Student: The target is single-stranded DNA-binding protein from Streptococcus. Its site comprises a helix, a strand and their neighbouring loops, and the binder is a nanobody.

The target sequence is: MNNTNLIGRLTKKAELYQTPDKKTYARFTIAINRKKKAGGSGSEADFIPCIIWGKAAENLVNWTDKGTLISLEGELRTRNYEKDGQRHFVMEVWSTFFQVLSKPANDN

The starting binder is: QLQLVESGGGLVQAGGSMRLSCAASRNIAGDYGGWHRQAPGKQRELVAKIIEDYTGYADSVKGRFTISRDNTKNTVYLQMNSLKVEDTAVYYCAAFDNRTGENYWGQGTQVTVSS

This is the structural model for those sequences.
Amino acid sequence: MNNTNLIGRLTKKAELYQTPDKKTYARFTIAINRKKKAGGSGSEADFIPCIIWGKAAENLVNWTDKGTLISLEGELRTRNYEKDGQRHFVMEVWSTFFQVLSKPANDN
Amino acid sequence: QLQLVESGGGLVQAGGSMRLSCAASRNIAGDYGGWHRQAPGKQRELVAKIIEDYTGYADSVKGRFTISRDNTKNTVYLQMNSLKVEDTAVYYCAAFDNRTGENYWGQGTQVTVSS
């Protein structure tokens, strides 16, 4: 079983991309605040790289902005790539479904 | 099931103003509203959106266009000021039901800005 459910805020406006075989996707990062504990440090967050596919990708790009709070369900996937002779390991969330939970917070 | 009908398009000179209206067939207070446009030979792009009291705009229209909503009339508006020739496009009203993930589109209204 590989199932991931996250709630977090977009760190920046998501961008829409297309694969060579014309599949639509968006890449984005969500910030997930850690629970505050007694004696813990101040604000801490995890930054989770995500990819969303298909019509959900178009909807995410159209209806969210930096700071939008979303729910995201999907699965954890890994990939490797080579750069300058070094192998890099990436773990990201792959999704086809999101829901807006709250609009971006105002600056002031 | 939601039907959207745009009105208010037409011909306008550069520097002029125009207001588009989008009438909905049901209450849309819980939906996200928006306007997209498609210029000849280009892909459809988001122009403006409204989510409760939050509004967002494409960089190309910021400061010139204002989206608003009147929930008592189930209508979304786009006020377009300081119009430019590059604003010429078919403008589509859109709604998004966040609960279901469904999108709804109007048939579009032509806006033509002449120099």

Tutor: All structures and shifts in binding here are computed from modelled interfaces, not measured. Numbering runs sequentially along each chain, without an antibody scheme.

Student: The first design changes tyrosine 32 to proline in the binder's CDR1, where the tyrosine rests against target Trp63 and Val100. What happens?

Tutor: It scores above the start and becomes the current lead. Proline keeps both contacts. Binder His36 reaches target Trp63, and binder Ile51 and Glu52 settle against target Lys103, though Glu52 loses its salt bridge. The compact ring may let the surfaces fit differently.

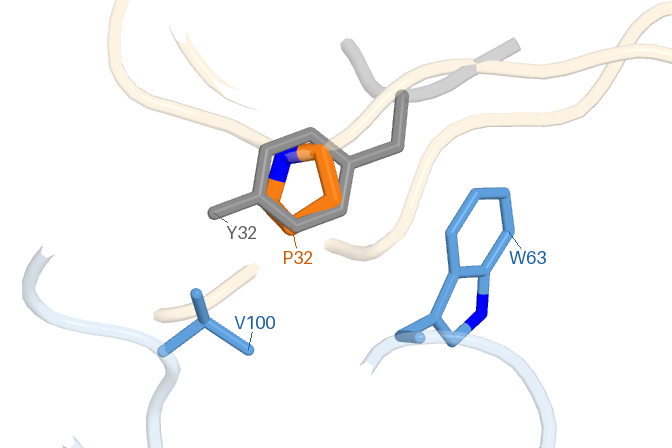
Tyrosine 32 to proline, with the old side chain gray, the new one orange, and target Trp63 and Val100 blue. Here and below, any dashes link polar atoms that lie close in one sampled model; some don't hold up in repeat predictions, and the text doesn't count them.

Student: What about glycine 33 to methionine with asparagine 98 to serine? The glycine grazes target Trp63, while the CDR3 asparagine touches and hydrogen-bonds to target Gln99 and Val100.

Tutor: Predicted affinity is about level, so neither is kept. Serine retains only the bond to Val100's backbone, and methionine still just grazes Trp63. Opposing effects could be cancelling.

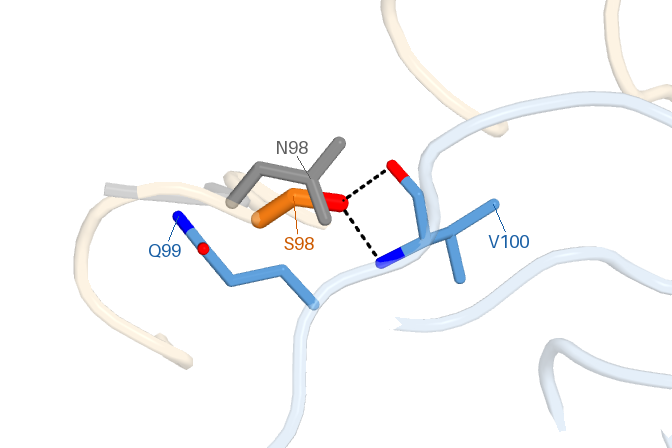
Asparagine 98 to serine, beside target Gln99 and Val100.

Student: Suppose glycine 33 to methionine comes with phenylalanine 96 to tyrosine. That CDR3 ring lies against target Asn59, Trp63, Phe98 and Val100.

Tutor: That is a predicted gain, and both carry forward. Tyrosine keeps those contacts and adds a hydrogen bond to the backbone of target Phe98, while methionine hardly touches Trp63. The bond may help, but the credit cannot be divided.

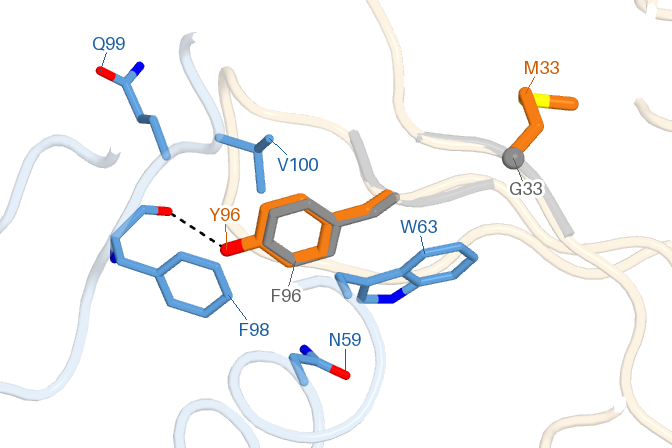
Phenylalanine 96 to tyrosine and glycine 33 to methionine, with target Asn59, Trp63, Phe98 and Val100.

Student: And alanine 95 to tyrosine with asparagine 98 to tyrosine? The alanine skims target Trp63, and the asparagine bonds to the target strand.

Tutor: This scores far below the current lead. Binder Tyr95 finds no steady partner, and Tyr98 only brushes target Gln99 and Val100, without the hydrogen bonds. Either ring may be too bulky.

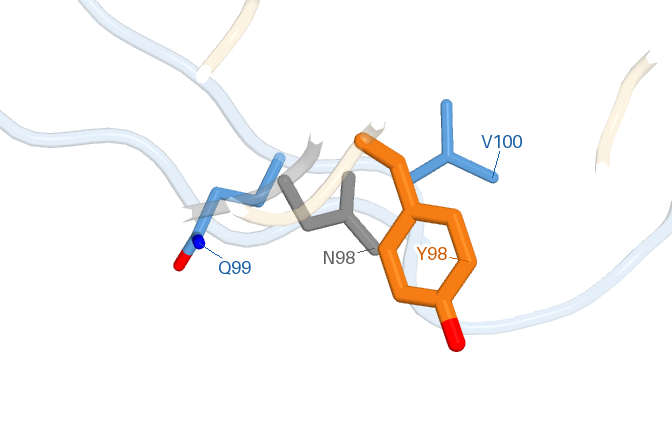
Asparagine 98 to tyrosine, beside target Gln99 and Val100.

Student: How about glycine 34 to tryptophan with alanine 95 to asparagine? Both old residues lightly touch target Trp63.

Tutor: The predicted loss is large. No reliable bound arrangement emerges, so contacts cannot explain it. Larger side chains might disturb the nanobody's own packing.

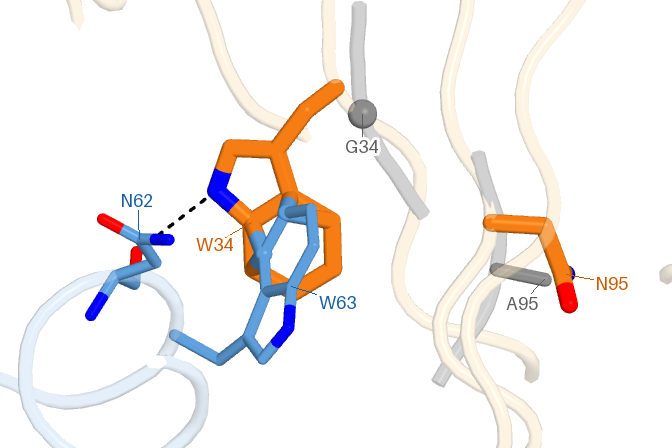
Glycine 34 to tryptophan and alanine 95 to asparagine, near target Asn62 and Trp63.

Student: Next come glutamate 52 to histidine in CDR2 and arginine 99 to valine in CDR3. The glutamate leans on target Lys103, and the arginine brushes target Phe97.

Tutor: The pair underperforms in silico. Histidine contacts target Ser102 instead, and valine only skims target Phe97 and Gln99. Losing a negative charge beside Lys103 is a plausible cause, though neither change is isolated.

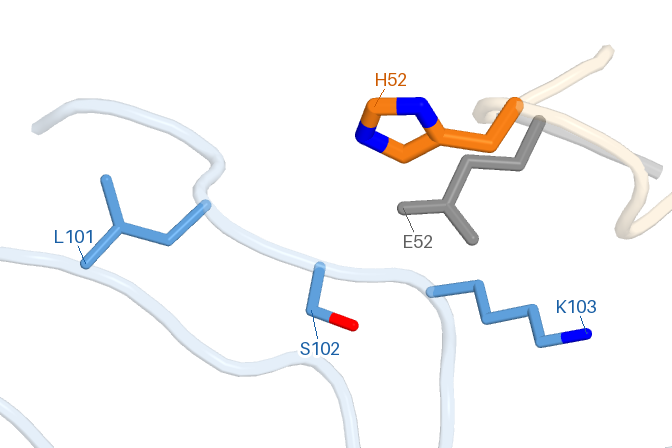
Glutamate 52 to histidine, with target Leu101, Ser102 and Lys103.

Student: What of glutamate 52 to aspartate, beside target Lys103, with tyrosine 96 to phenylalanine, where the tyrosine bonds to target Phe98?

Tutor: Predicted affinity decreases sharply. Aspartate still touches Lys103 and the ring keeps its neighbours, but the bond to Phe98 disappears. The missing hydroxyl, the shorter acid or both could be responsible.

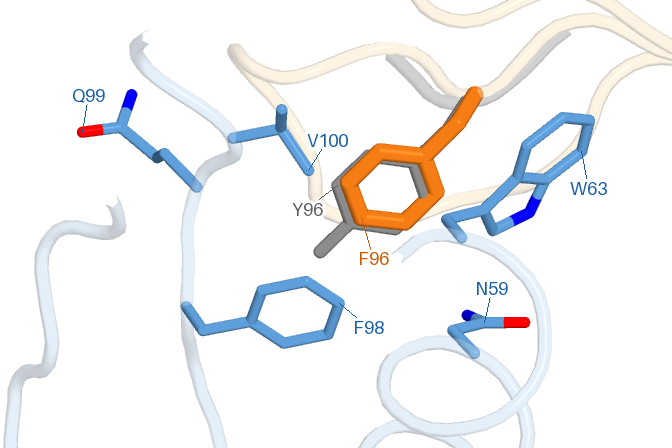
Tyrosine 96 to phenylalanine, among target Asn59, Trp63, Phe98 and Val100.

Student: And tyrosine 54 to glutamate alone? This CDR2 tyrosine hydrogen-bonds to target Asp65 and lies against it, Lys103 and Pro104.

Tutor: It is expected to be a much weaker binder. Glutamate scarcely reaches Lys103, and binder Lys49 loses its hold on target Asn62 and Trp63. An acid probably cannot replace the ring's broad surface, and Asp65 may repel it.

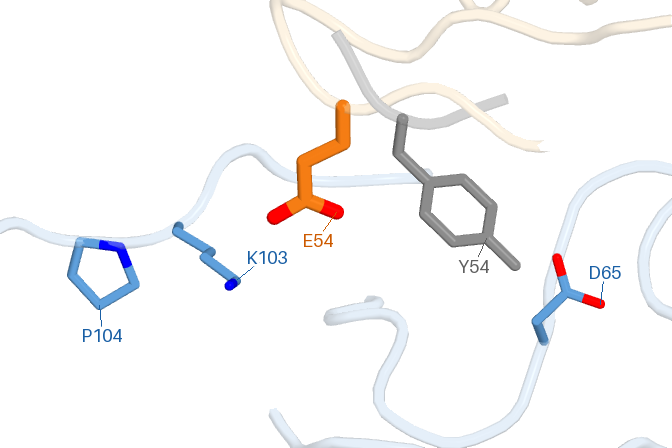
Tyrosine 54 to glutamate, with target Asp65, Lys103 and Pro104.

Student: Another design pairs proline 32 to phenylalanine with tyrosine 96 to phenylalanine. Both old residues touch target Trp63 and Val100, and the tyrosine also meets Asn59 and Phe98.

Tutor: It scores about even with the current lead, which stays. Binder Phe32 keeps proline's partners, while Phe96 holds only target Asn59 and Trp63. The added ring might compensate, but the contacts leave that unsettled.

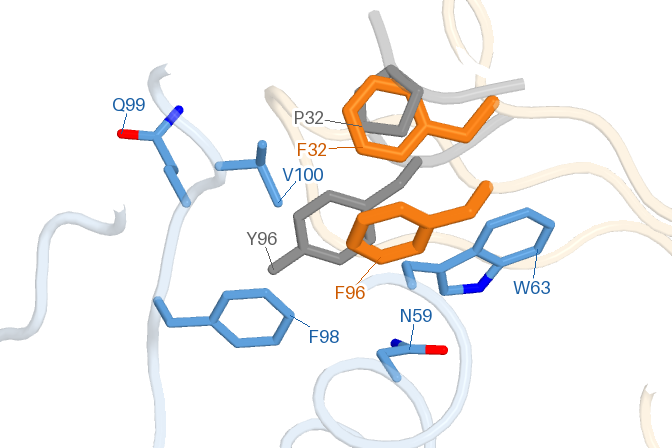
Proline 32 to phenylalanine and tyrosine 96 to phenylalanine, with target Asn59, Trp63, Phe98 and Val100.

Student: What about tyrosine 54 to phenylalanine with tyrosine 96 to histidine? These tyrosines bond to target Asp65 and Phe98, respectively.

Tutor: That brings a large predicted loss, with no dependable model of the complex. Phenylalanine lacks the hydroxyl, and histidine is smaller and more polar, so either could contribute.

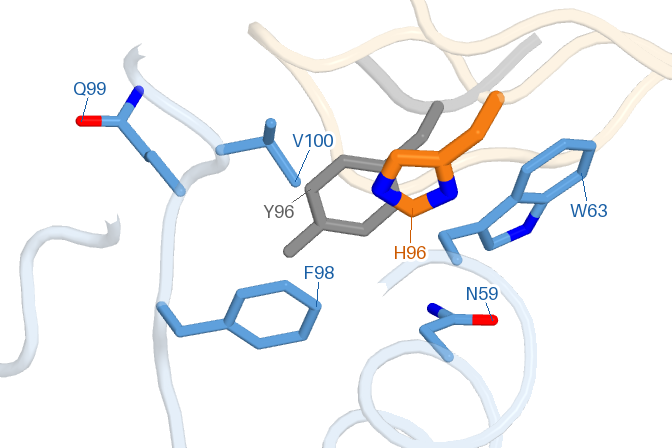
Tyrosine 96 to histidine, with target Asn59, Trp63, Phe98 and Val100.

Student: And glutamate 52 to aspartate with glycine 101 to glutamine? The glutamate touches target Lys103, and the CDR3 glycine's backbone bonds to target Asn59.

Tutor: It falls far below the current lead in silico. Aspartate stays against Lys103, while glutamine meets target Phe97 and loses the Asn59 bond. The loop may need glycine's flexibility, although the shorter acid is also a suspect.

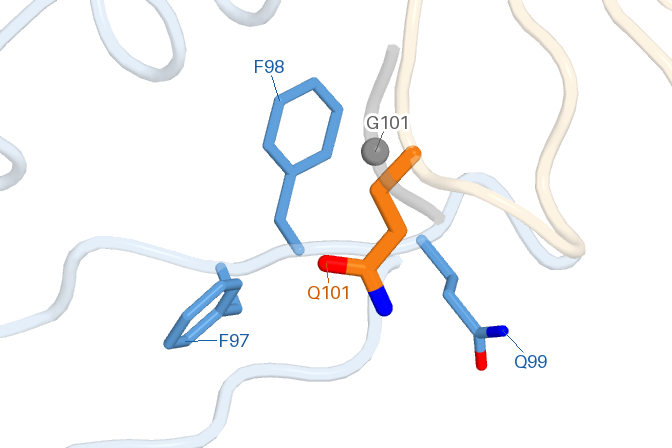
Glycine 101 to glutamine, near target Phe97, Phe98 and Gln99.

Student: How does asparagine 98 to lysine fare alone, given the asparagine's bonds to target Gln99 and Val100?

Tutor: Predicted affinity decreases greatly. Only the bond from its backbone to Gln99 survives. Long, charged lysine seems unable to copy the short amide's fit against the strand.

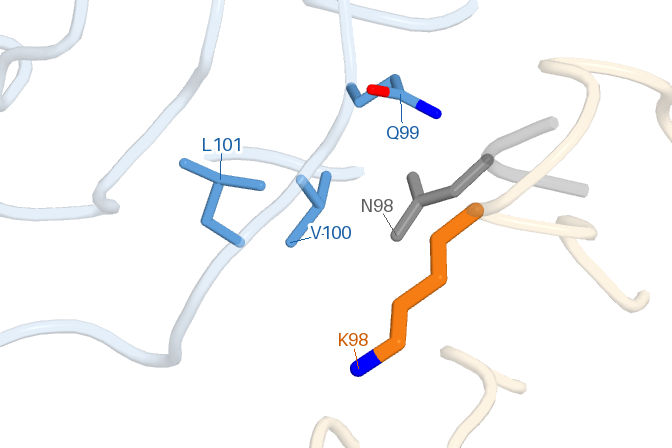
Asparagine 98 to lysine, beside target Gln99, Val100 and Leu101.

Student: What follows from glutamate 52 to alanine, at the contact with target Lys103?

Tutor: A much weaker binder is expected. Alanine touches target Ser102 instead, and binder Ile51 and Asp53 also stop resting against Lys103. Glutamate's charge and reach may hold that lysine among its partners.

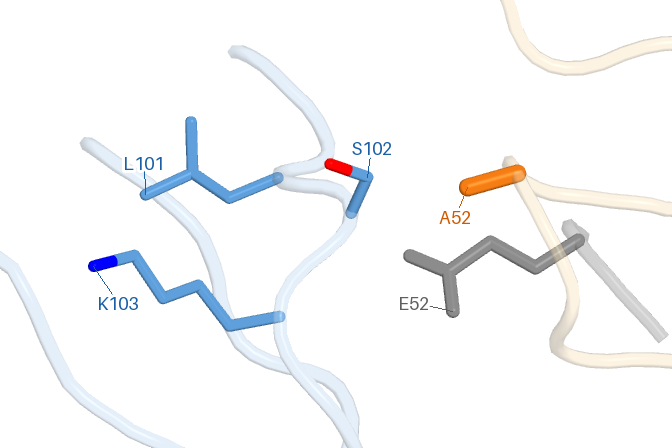
Glutamate 52 to alanine, with target Leu101, Ser102 and Lys103.

Student: And asparagine 98 to serine by itself, where the asparagine lies along target Gln99 and Val100?

Tutor: It scores below the current lead. Serine makes both hydrogen bonds but loses the snug contact, and binder Gly101 loses its bond to target Asn59. Serine may be too small. Its earlier level result alongside glycine 33 to methionine hints that the methionine helps, though the backgrounds differ.

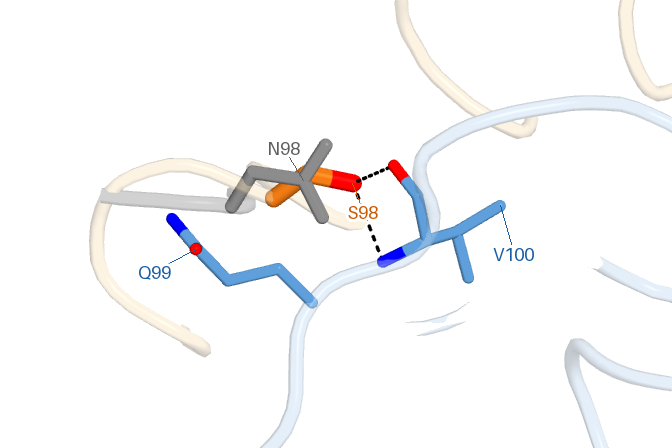
Asparagine 98 to serine, with target Gln99 and Val100.

Student: Consider lysine 49 to histidine with tyrosine 96 to methionine. The CDR2 lysine forms a salt bridge with target Asp65, bonds to the Asn62 and Thr64 backbones, and touches Trp63, close to the target's like-charged Lys13. The tyrosine spans helix and strand.

Tutor: The design heavily underperforms in silico. Histidine keeps only Asn62 and Trp63, while methionine loses target Val100 and the bond to Phe98. Those losses probably outweigh any relief from repulsion by Lys13.

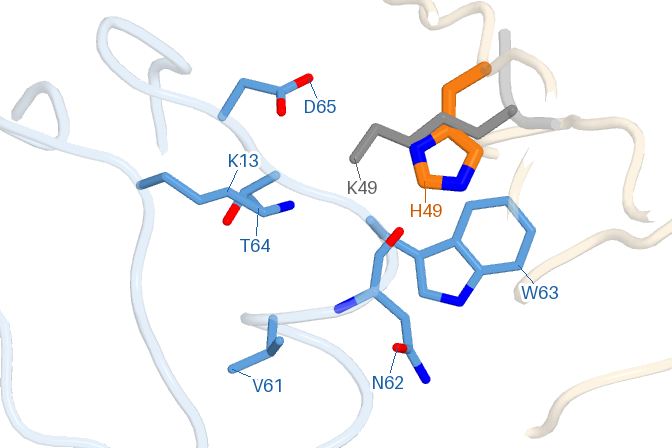
Lysine 49 to histidine, with target Lys13, Asn62, Trp63, Thr64 and Asp65.

Student: What about tyrosine 96 to tryptophan, where the tyrosine sits among target Asn59, Trp63, Phe98 and Val100?

Tutor: Predicted affinity is essentially unchanged, and tyrosine stays. Tryptophan keeps those neighbours without bonding to Phe98. That bond therefore seems dispensable, perhaps because a larger ring makes up for it.

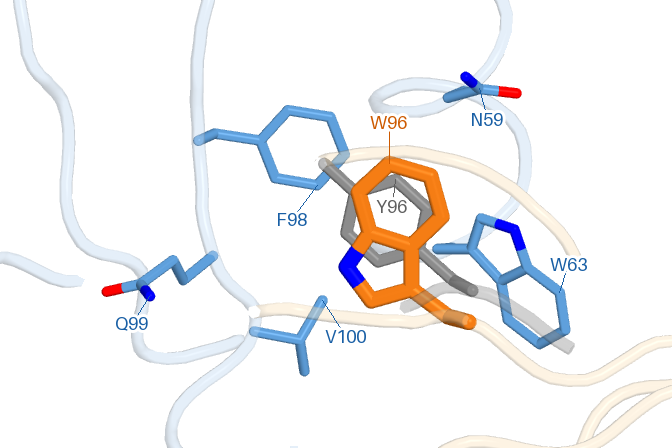
Tyrosine 96 to tryptophan, among target Asn59, Trp63, Phe98 and Val100.

Student: And aspartate 31 to tyrosine? This CDR1 aspartate has no lasting contact with the target.

Tutor: Predicted affinity increases, making this the current lead. Tyrosine has no steady partner either. Binder Glu52 gains a bond to the backbone of target Lys103, while binder Asn98 stops resting against target Val100. The effect may be indirect, as the contacts do not clearly explain it.

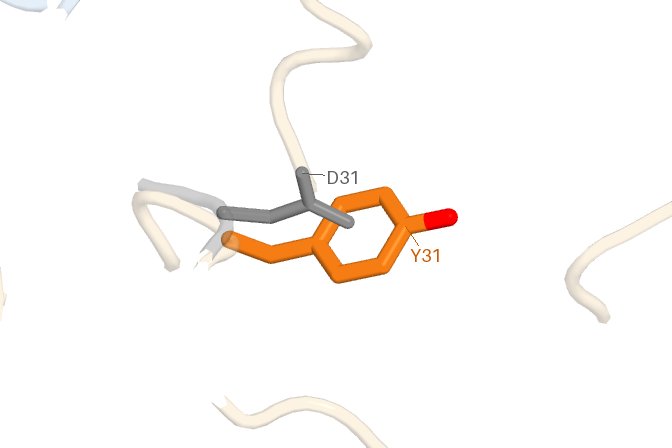
Aspartate 31 to tyrosine, with no target residue near enough to draw.

Student: Which design comes out best overall?

Tutor: That one, which carries Tyr31, Pro32, Met33 and Tyr96 and is expected to be a far stronger binder than the start.

Its sequence is: QLQLVESGGGLVQAGGSMRLSCAASRNIAGYPMGWHRQAPGKQRELVAKIIEDYTGYADSVKGRFTISRDNTKNTVYLQMNSLKVEDTAVYYCAAYDNRTGENYWGQGTQVTVSS

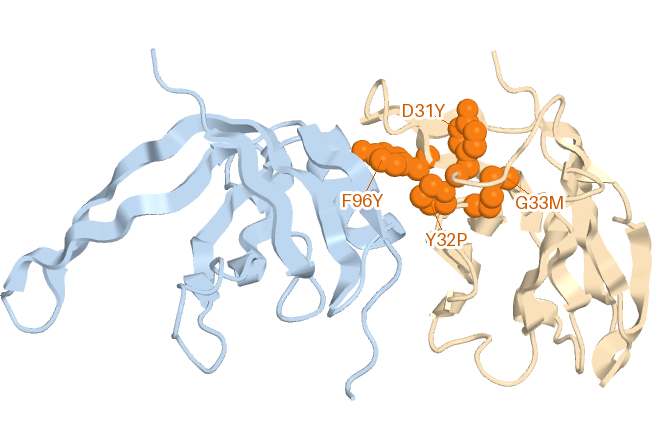
The final complex, with the target pale blue, the binder pale orange and side chains that differ from the start as orange spheres.

Student: So what does this target want from a binder?

Tutor: The predictions favor covering target Trp63 and Val100 with tyrosine or tryptophan at binder position 96, supported by proline at 32. Around target Asp65, they favor the binder's positive Lys49 and its aromatic, hydrogen-bonding Tyr54. Target Lys103 suits acidic partners, with binder Glu52 beside Asp53. In CDR3, the short amide of Asn98 fits the target strand, and Gly101 offers its backbone to target Asn59. Tyrosine is preferred to aspartate at binder position 31, for unclear reasons.

On the binder, the predictions argue against glutamate at 54, alanine at 52, and lysine or serine at 98. Larger residues at 34, 95 and 101, aspartate at 52 and histidine at 49 also look risky, though that evidence comes only from paired changes.